An exposed β-strand poses a double chemical problem: its backbone needs hydrogen-bond partners, and the charged and nonpolar side chains around it need compatible neighbours. The uncharacterized protein UNCMA_09870 of Methanocella arvoryzae presented such a strand, beside a helix, to a 91-residue minibinder. All structures and binding effects described here were computed, not measured.

Target sequence: MKEEEIIDAVYQAVVDHIYSVVPAKRIADLDISIGIEGRDLTIDITLVTDRTQEIDQKTIEEAIKVATEKADELMAKND

Starting binder: EYYDYLEPGGKRTIKAKLIVKRDNGIIIYYWLTKYAFFDENENKLYISYYLRLIIRKNGKIVFDDDEFIDDEKELEKLIEEYKKVIKKVLQ

Structure prediction before any mutation:
């Protein structure tokens, strides 16, 4: 699987997760940037919500777990 | 009729950065989250951070630490401490 395809799949998994736990009408902006260099992964998430929607650390931690598990799965399939 | 929306309130911005590094059976998970709340009624910016470092060596967790931090100088100190831990593990 090409690096770009892994990035796209990880991106989509994170987006789907965030929208599953944060009401879409409360999200003003969601920006996700993913980089892969060899076996190293970087993910930058910016989430903007209105003042009534607090996002706790557990929500971010779960998004990170979704991202890393998806990346690990897809990288393990590469030769 | 045209509304001029200067909405009294504010927005919450969360910026999370995850770095995963893999080297010879060592996996390092580092993430820093910045929580920013701009309260438009008070015209005040509230900032806090969450920092976590997890290191796995040959499948076992050998380091796992986290902290919520409100002060940027304390954050800088913890980042430097985590860098030392990473450096020692990678030697």

The binder's first strand paired with the target's through the backbones of binder residues 12, 14, 16, 18 and 20. Side chains from its other strands met the target helix around Gln57, Ile60, Glu61 and Ile64. Each mutant was made from, and compared with, the best design so far, called the baseline. All edits were in the binder.

## Mutant 1

The set Arg12 to Gln, Thr13 to Lys, Lys15 to Arg and Arg52 to Lys was predicted to roughly match the baseline. On the first strand, Arg15 gained a salt bridge to target Asp44, while positions 12 and 52 lost theirs to target Glu54 and Glu61. Gains and losses may have cancelled.

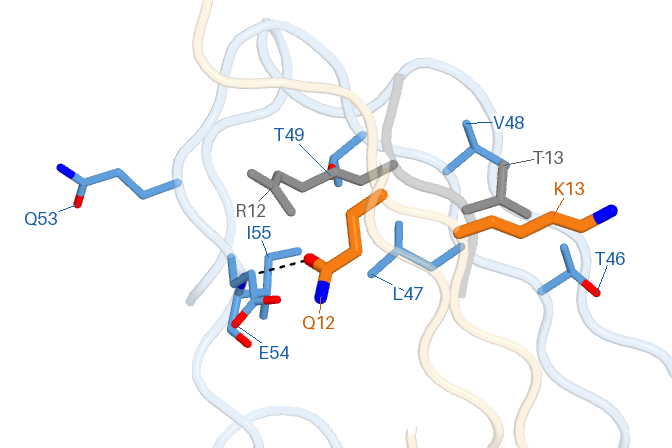
Arg12 to Gln and Thr13 to Lys, with old side chains gray, new ones orange, and target residues, including Thr46, Val48 and Glu54, blue. Each close-up shows one of several predicted models, with close polar atoms joined by dashes; the discussion ignores those that don't recur across predictions.

## Mutant 2

Arg12 to Gln, Lys15 to Val, Val20 to Tyr and Lys21 to Asn gave a binder modelled as on par with the baseline. Gln12 and Asn21 traded salt bridges for hydrogen bonds, and Tyr20 reached target Asp72. Positions 12 and 20 kept their backbone pairing, which perhaps explained the tolerance.

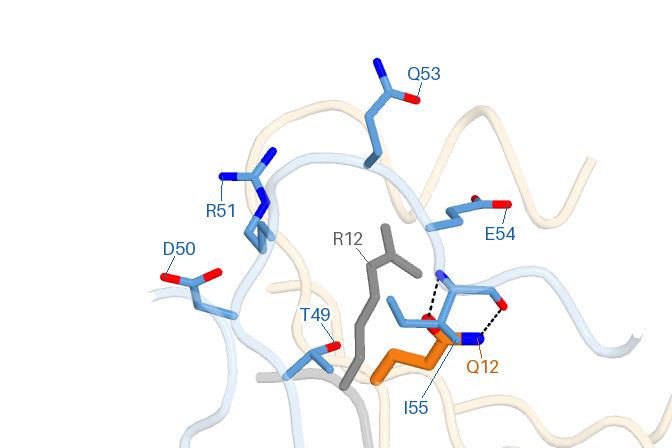
Arg12 to Gln beside target Thr49, Glu54 and Ile55.

## Mutant 3

The mutant carrying Arg12 to Tyr, Thr13 to Tyr, Thr33 to Leu and Arg52 to Tyr was predicted to bind far more loosely. Tyr12 and Tyr52 made hydrogen bonds, but the salt bridges to target Glu54 and Glu61 disappeared, as did packing between binder Ile14 and target Ile55. Mutant 1 had tolerated losing both bridges, so the added bulk may have mattered more.

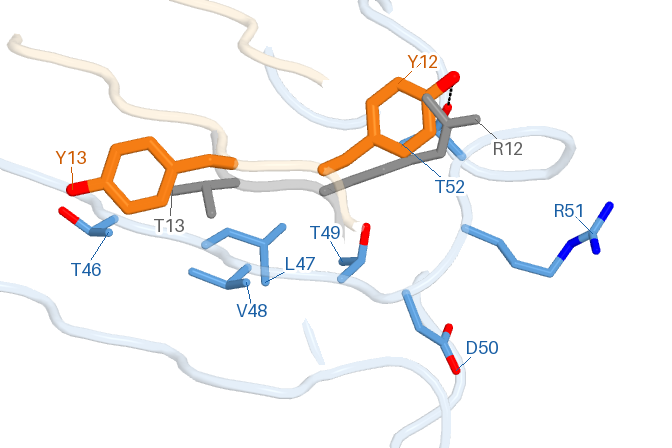
Arg12 to Tyr and Thr13 to Tyr beside target Val48, Arg51 and Thr52.

## Mutant 4

With Arg22 to Glu and Phe68 to Asn introduced, predicted affinity rose slightly. At the end of the first strand, Glu22 replaced a like-charge encounter with target Arg39 by a salt bridge, but gave up the bridge to target Asp72. On the fourth strand, Asn68 lost contact with target Gln57. Neither edit could be credited alone, and both entered the baseline.

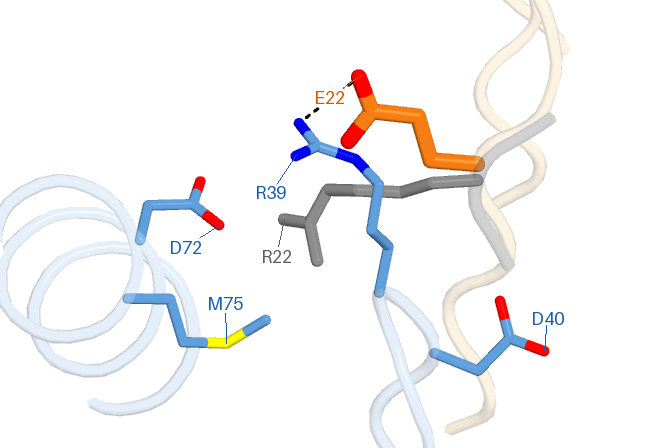
Arg22 to Glu near target Arg39 and Asp72.

## Mutant 5

The pair Val20 to Tyr and Trp31 to Lys fell far short of the baseline in predicted binding. Second-strand position 31 lost its packing against target Glu61 and Ile64, and the binder shifted, taking Tyr20 away from target Leu41. Since mutant 2 had tolerated Tyr20, a charge facing the nonpolar Ile64 was the likelier cause.

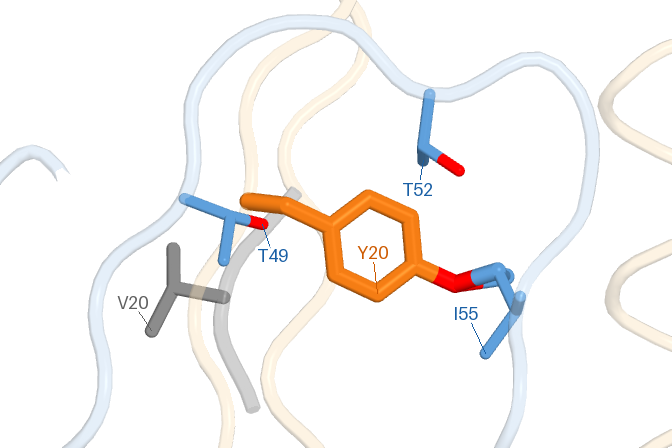
Val20 to Tyr near target Thr49, Thr52 and Ile55, with the old binder laid onto the new pose.

## Mutant 6

Glu7 to Pro, Gly10 to Ser, Lys21 to Pro and Trp31 to Glu yielded a binder expected to be about as good as the baseline. Yet the pose changed: Pro21 lay against target Val48 instead of Asp40, and Glu31 had no lasting partner. The contacts did not explain the even result.

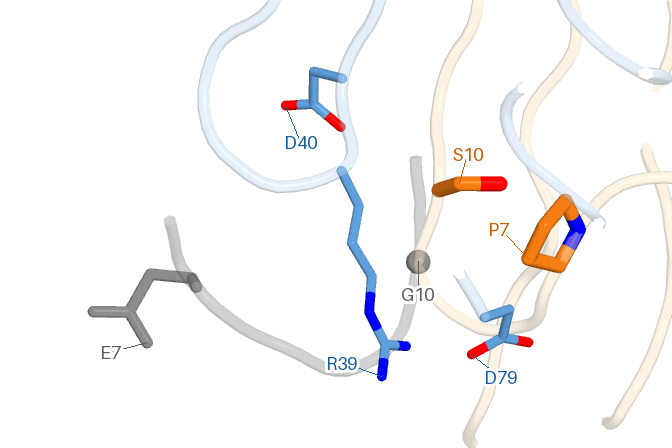
Glu7 to Pro and Gly10 to Ser near target Arg39 and Asp79, with the old binder laid onto the new pose.

## Mutant 7

After Glu1 to Gln, Arg12 to Gln, Glu22 to Arg and Trp31 to Leu, the binder was predicted to hold the target more tightly. Gln12 hydrogen-bonded to the backbone of target Ile55, Arg22 regained target Asp72, and Gln1 made no steady contact. Leu31 still covered target Ile64, while binder Thr33, Tyr35 and Tyr50 gained hydrogen bonds to the target helix. The smaller leucine may have let the sheet settle better, although it was not tested alone. All four edits were carried forward.

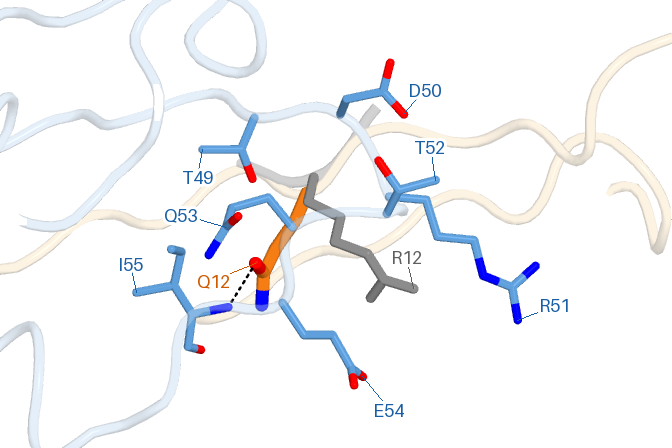
Arg12 to Gln near target Thr49, Arg51 and Ile55.

## Mutant 8

With Gly10 to Ser, Thr13 to Lys, Arg22 to Asp and Phe37 to Asp in place, computed affinity fell sharply. Asp22 bridged to target Arg39 instead of Asp72, Asp37 lost a glancing contact with target Arg51, and binder Leu31 left target Ile64. Glu22 had made the same exchange in mutant 4, so that switch alone seemed insufficient to explain the fall.

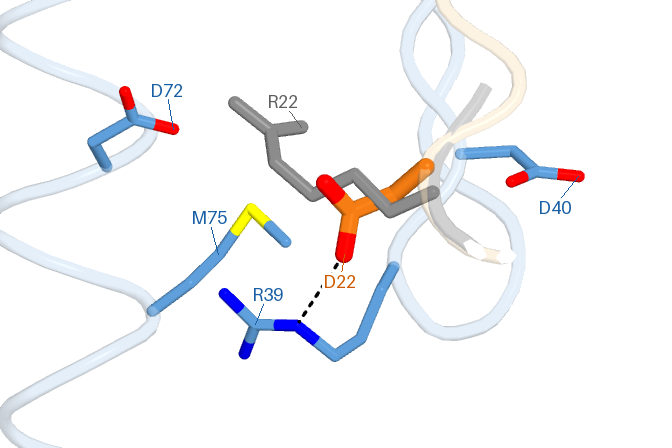
Arg22 to Asp near target Arg39, Asp40 and Asp72.

## Mutant 9

The set Thr13 to Lys, Lys15 to Arg, Ile27 to Glu and Arg52 to Lys was predicted to outperform the baseline. Lys13 spanned target Thr46 and Val48, Arg15 formed a salt bridge with target Asp44, and Glu27 had no steady partner. Unlike in mutant 1, Lys52 kept the bridge to target Glu61, possibly allowing the first-strand gains to count. These edits joined the baseline.

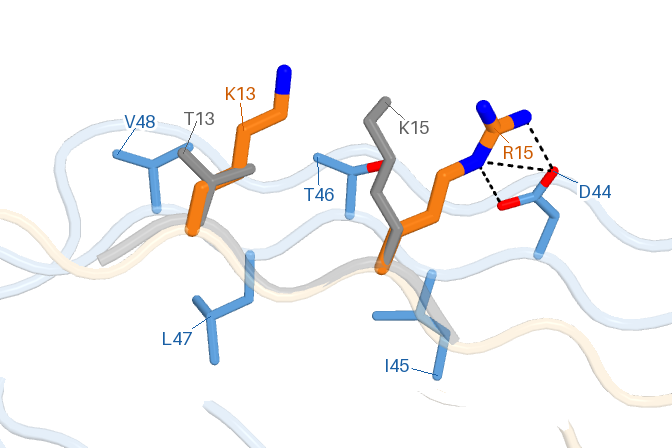
Thr13 to Lys and Lys15 to Arg beside target Asp44, Thr46 and Val48.

## Mutant 10

Gly10 to Ala and Gln12 to Glu left the binder about level with the baseline in predicted strength. Glu12 hydrogen-bonded to the target backbone from Gln53 to Ile55. Against this, loop residue 10 lost its backbone bond to target Arg51 and binder Leu31 lost its helix packing, plausibly offsetting the gain.

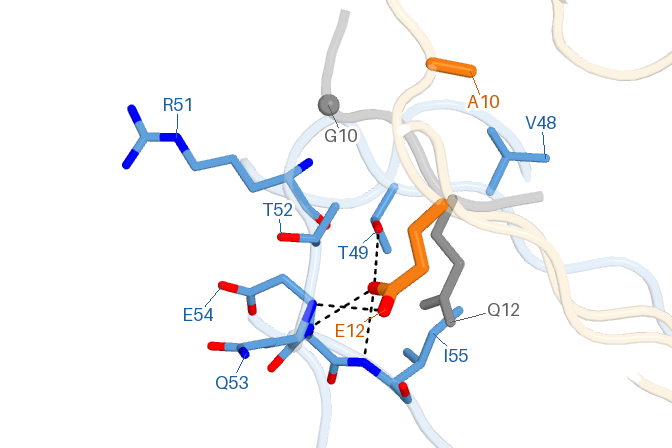
Gln12 to Glu and Gly10 to Ala near target Thr49, Arg51 and Ile55.

## Mutant 11

The mutant bearing Gln12 to Met, Lys17 to Arg, Phe37 to Tyr and Asn68 to Phe was expected to bind much like the baseline. Arg17 took over binder Arg15's salt bridge to target Asp44. Tyr37 and Phe68 added packing against target Arg51 and Gln57, perhaps balancing the hydrogen bond to target Ile55 that Met12 could not make.

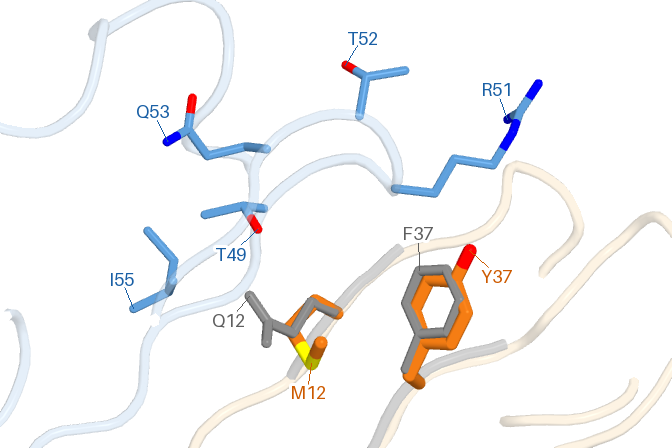
Gln12 to Met and Phe37 to Tyr near target Arg51 and Ile55.

## Mutant 12

With Gln12 to Arg, Arg15 to Lys, Arg22 to Asp and Glu40 to Lys introduced, predicted affinity dropped steeply. The first strand lay differently: Arg12 met target Asp72, formerly the partner of position 22, and Asp22 moved to target Thr52. Loop residue Lys40 sat near target Arg39, where repulsion may have added a penalty.

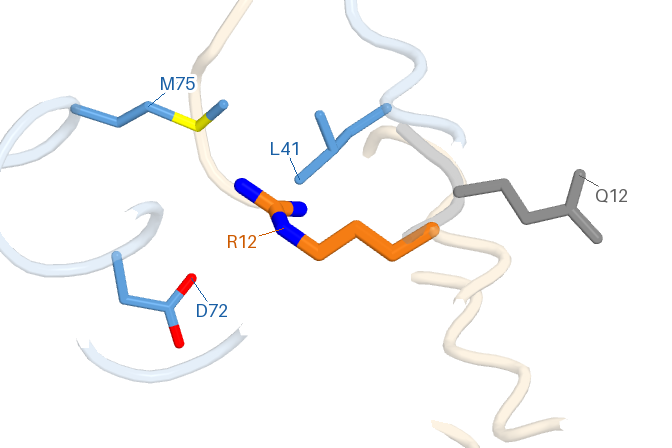
Gln12 to Arg near target Leu41 and Asp72, with the old binder laid onto the new pose.

## Mutant 13

Together, Gln12 to Arg, Lys17 to Thr, Lys21 to Pro and Lys52 to His were computed to underperform the baseline by a wide margin. Arg12 again reached target Asp72 in an altered pose, and positions 21 and 52 lost their bridges to target Asp40 and Glu61. Proline, which lacks an amide hydrogen and suits strands poorly, may have encouraged the move.

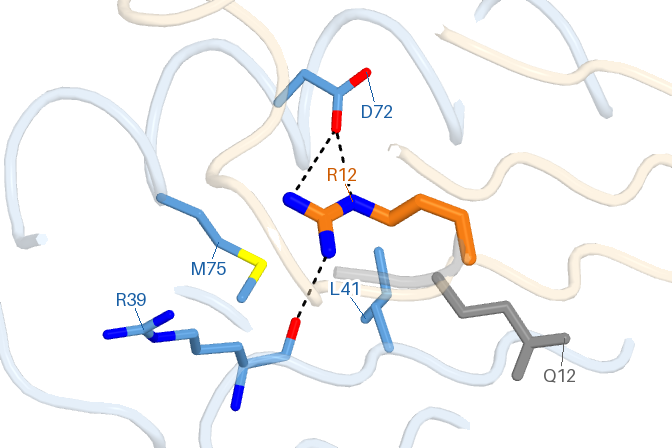
Gln12 to Arg near target Arg39, Asp72 and Met75, with the old binder laid onto the new pose.

## Mutant 14

Lys11 to Pro, Gln12 to Met, Tyr35 to Phe and Phe37 to Tyr produced a binder predicted to be comparable to the baseline. Pro11 lost packing against target Val48. Met12 and Phe35 gave up hydrogen bonds to target Ile55 and Gln57 but still rested against them, which apparently sufficed.

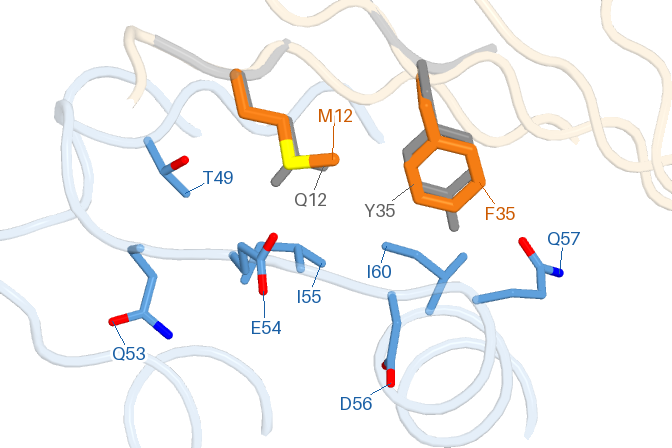
Gln12 to Met and Tyr35 to Phe beside target Ile55, Asp56 and Gln57.

## Mutant 15

After Gly10 to Ser, Gln12 to Arg, Arg22 to Asp and Leu31 to Glu, modelled binding was looser. Glu31 lost the packing against target Glu61 and Ile64, and the pose changed, with Arg12 at target Asp72. A carboxylate probably suited that acidic and nonpolar patch poorly, though mutant 6 had carried one without a net predicted cost.

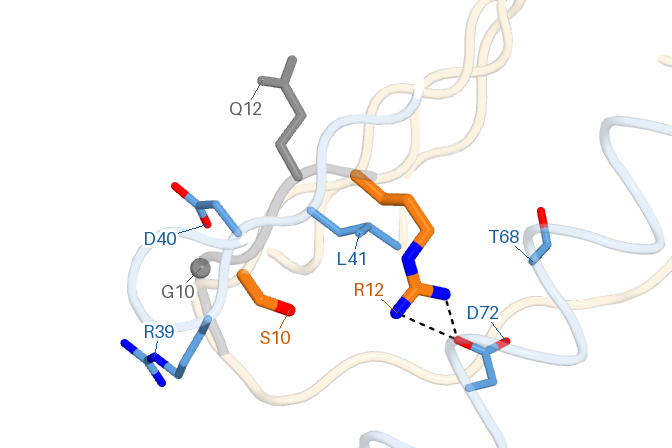
Gln12 to Arg and Gly10 to Ser near target Arg39 and Asp72, with the old binder laid onto the new pose.

## Mutant 16

With Val20 to Trp and Lys21 to His introduced, predicted affinity held roughly steady. Trp20 kept its backbone pairing and packed against target Leu41, Thr68 and Asp72. His21 replaced the salt bridge to target Asp40 with a hydrogen bond, and binder Arg22 lost contacts with target Arg39, possibly cancelling any benefit.

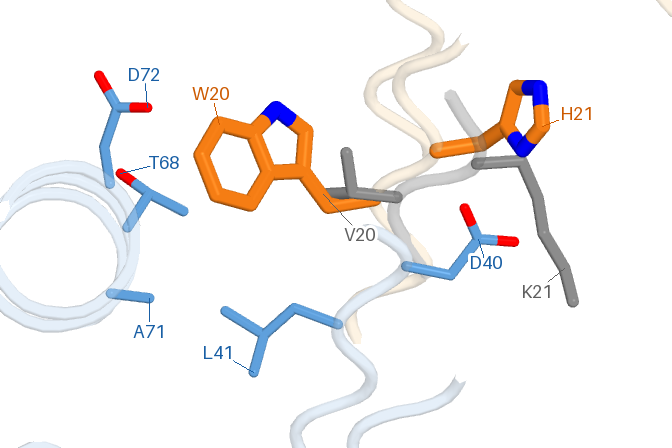
Val20 to Trp and Lys21 to His near target Asp40, Leu41 and Thr68.

## Mutant 17

The set Arg15 to Asn, Leu18 to Ser, Val20 to Gly and Tyr50 to His approximately equalled the baseline in computed binding. Asn15 lost the bridge to target Asp44, while His50 kept a hydrogen bond to target Glu61. Ser18 and Gly20 still paired with target Ile43 and Leu41, suggesting that backbone mattered more than side-chain size there.

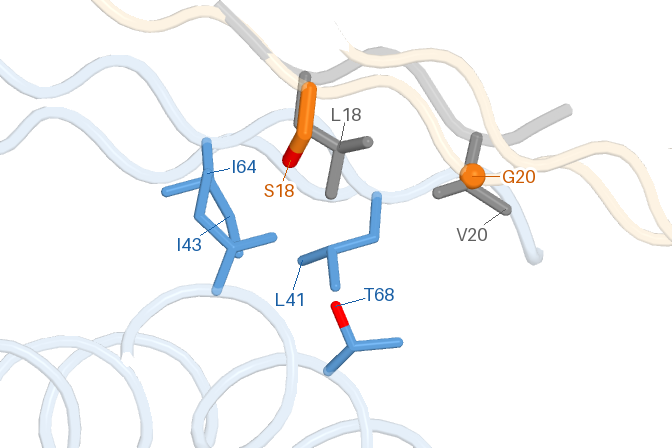
Leu18 to Ser and Val20 to Gly beside target Leu41, Ile43 and Ile64.

## What the predictions favored

Mutant 9 ranked best overall, with a confidently modelled interface and far better predicted binding than the start.

Final binder: QYYDYLEPGGKQKIRAKLIVKRDNGIEIYYLLTKYAFFDENENKLYISYYLKLIIRKNGKIVFDDDENIDDEKELEKLIEEYKKVIKKVLQ

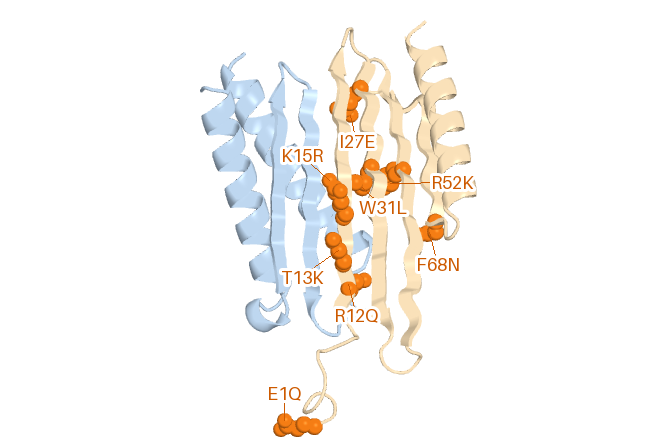
The final complex, with the target pale blue, the binder pale orange and side chains that differ from the start as orange spheres.

The predictions favored a binder strand whose even positions from 12 to 20 paired with the target backbone from Thr49 to Leu41, with nonpolar Ile14 against target Ile55 and Ile60. Position 12 accepted Gln, Glu or Met, and position 20 anything tried from Gly to Trp while the pairing held. The best design laid Lys13 across target Thr46 and Val48, and offered positive side chains at 15, 21, 22 and 52 to target Asp44, Asp40, Asp72 and Glu61, though individual bridges appeared dispensable. At the target helix, it placed Leu31 against Ile64 and the hydroxyls of Thr33, Tyr35 and Tyr50 toward target Gln57 and Glu61.

Because edits came in groups, the cautions remained inferences. The predictions disfavored Asp22 and the combination of tyrosines at 12, 13 and 52 with Leu33. A charge at 31, proline at 21 or a return to Arg12 in the best design each accompanied a changed pose, usually with weaker predicted binding.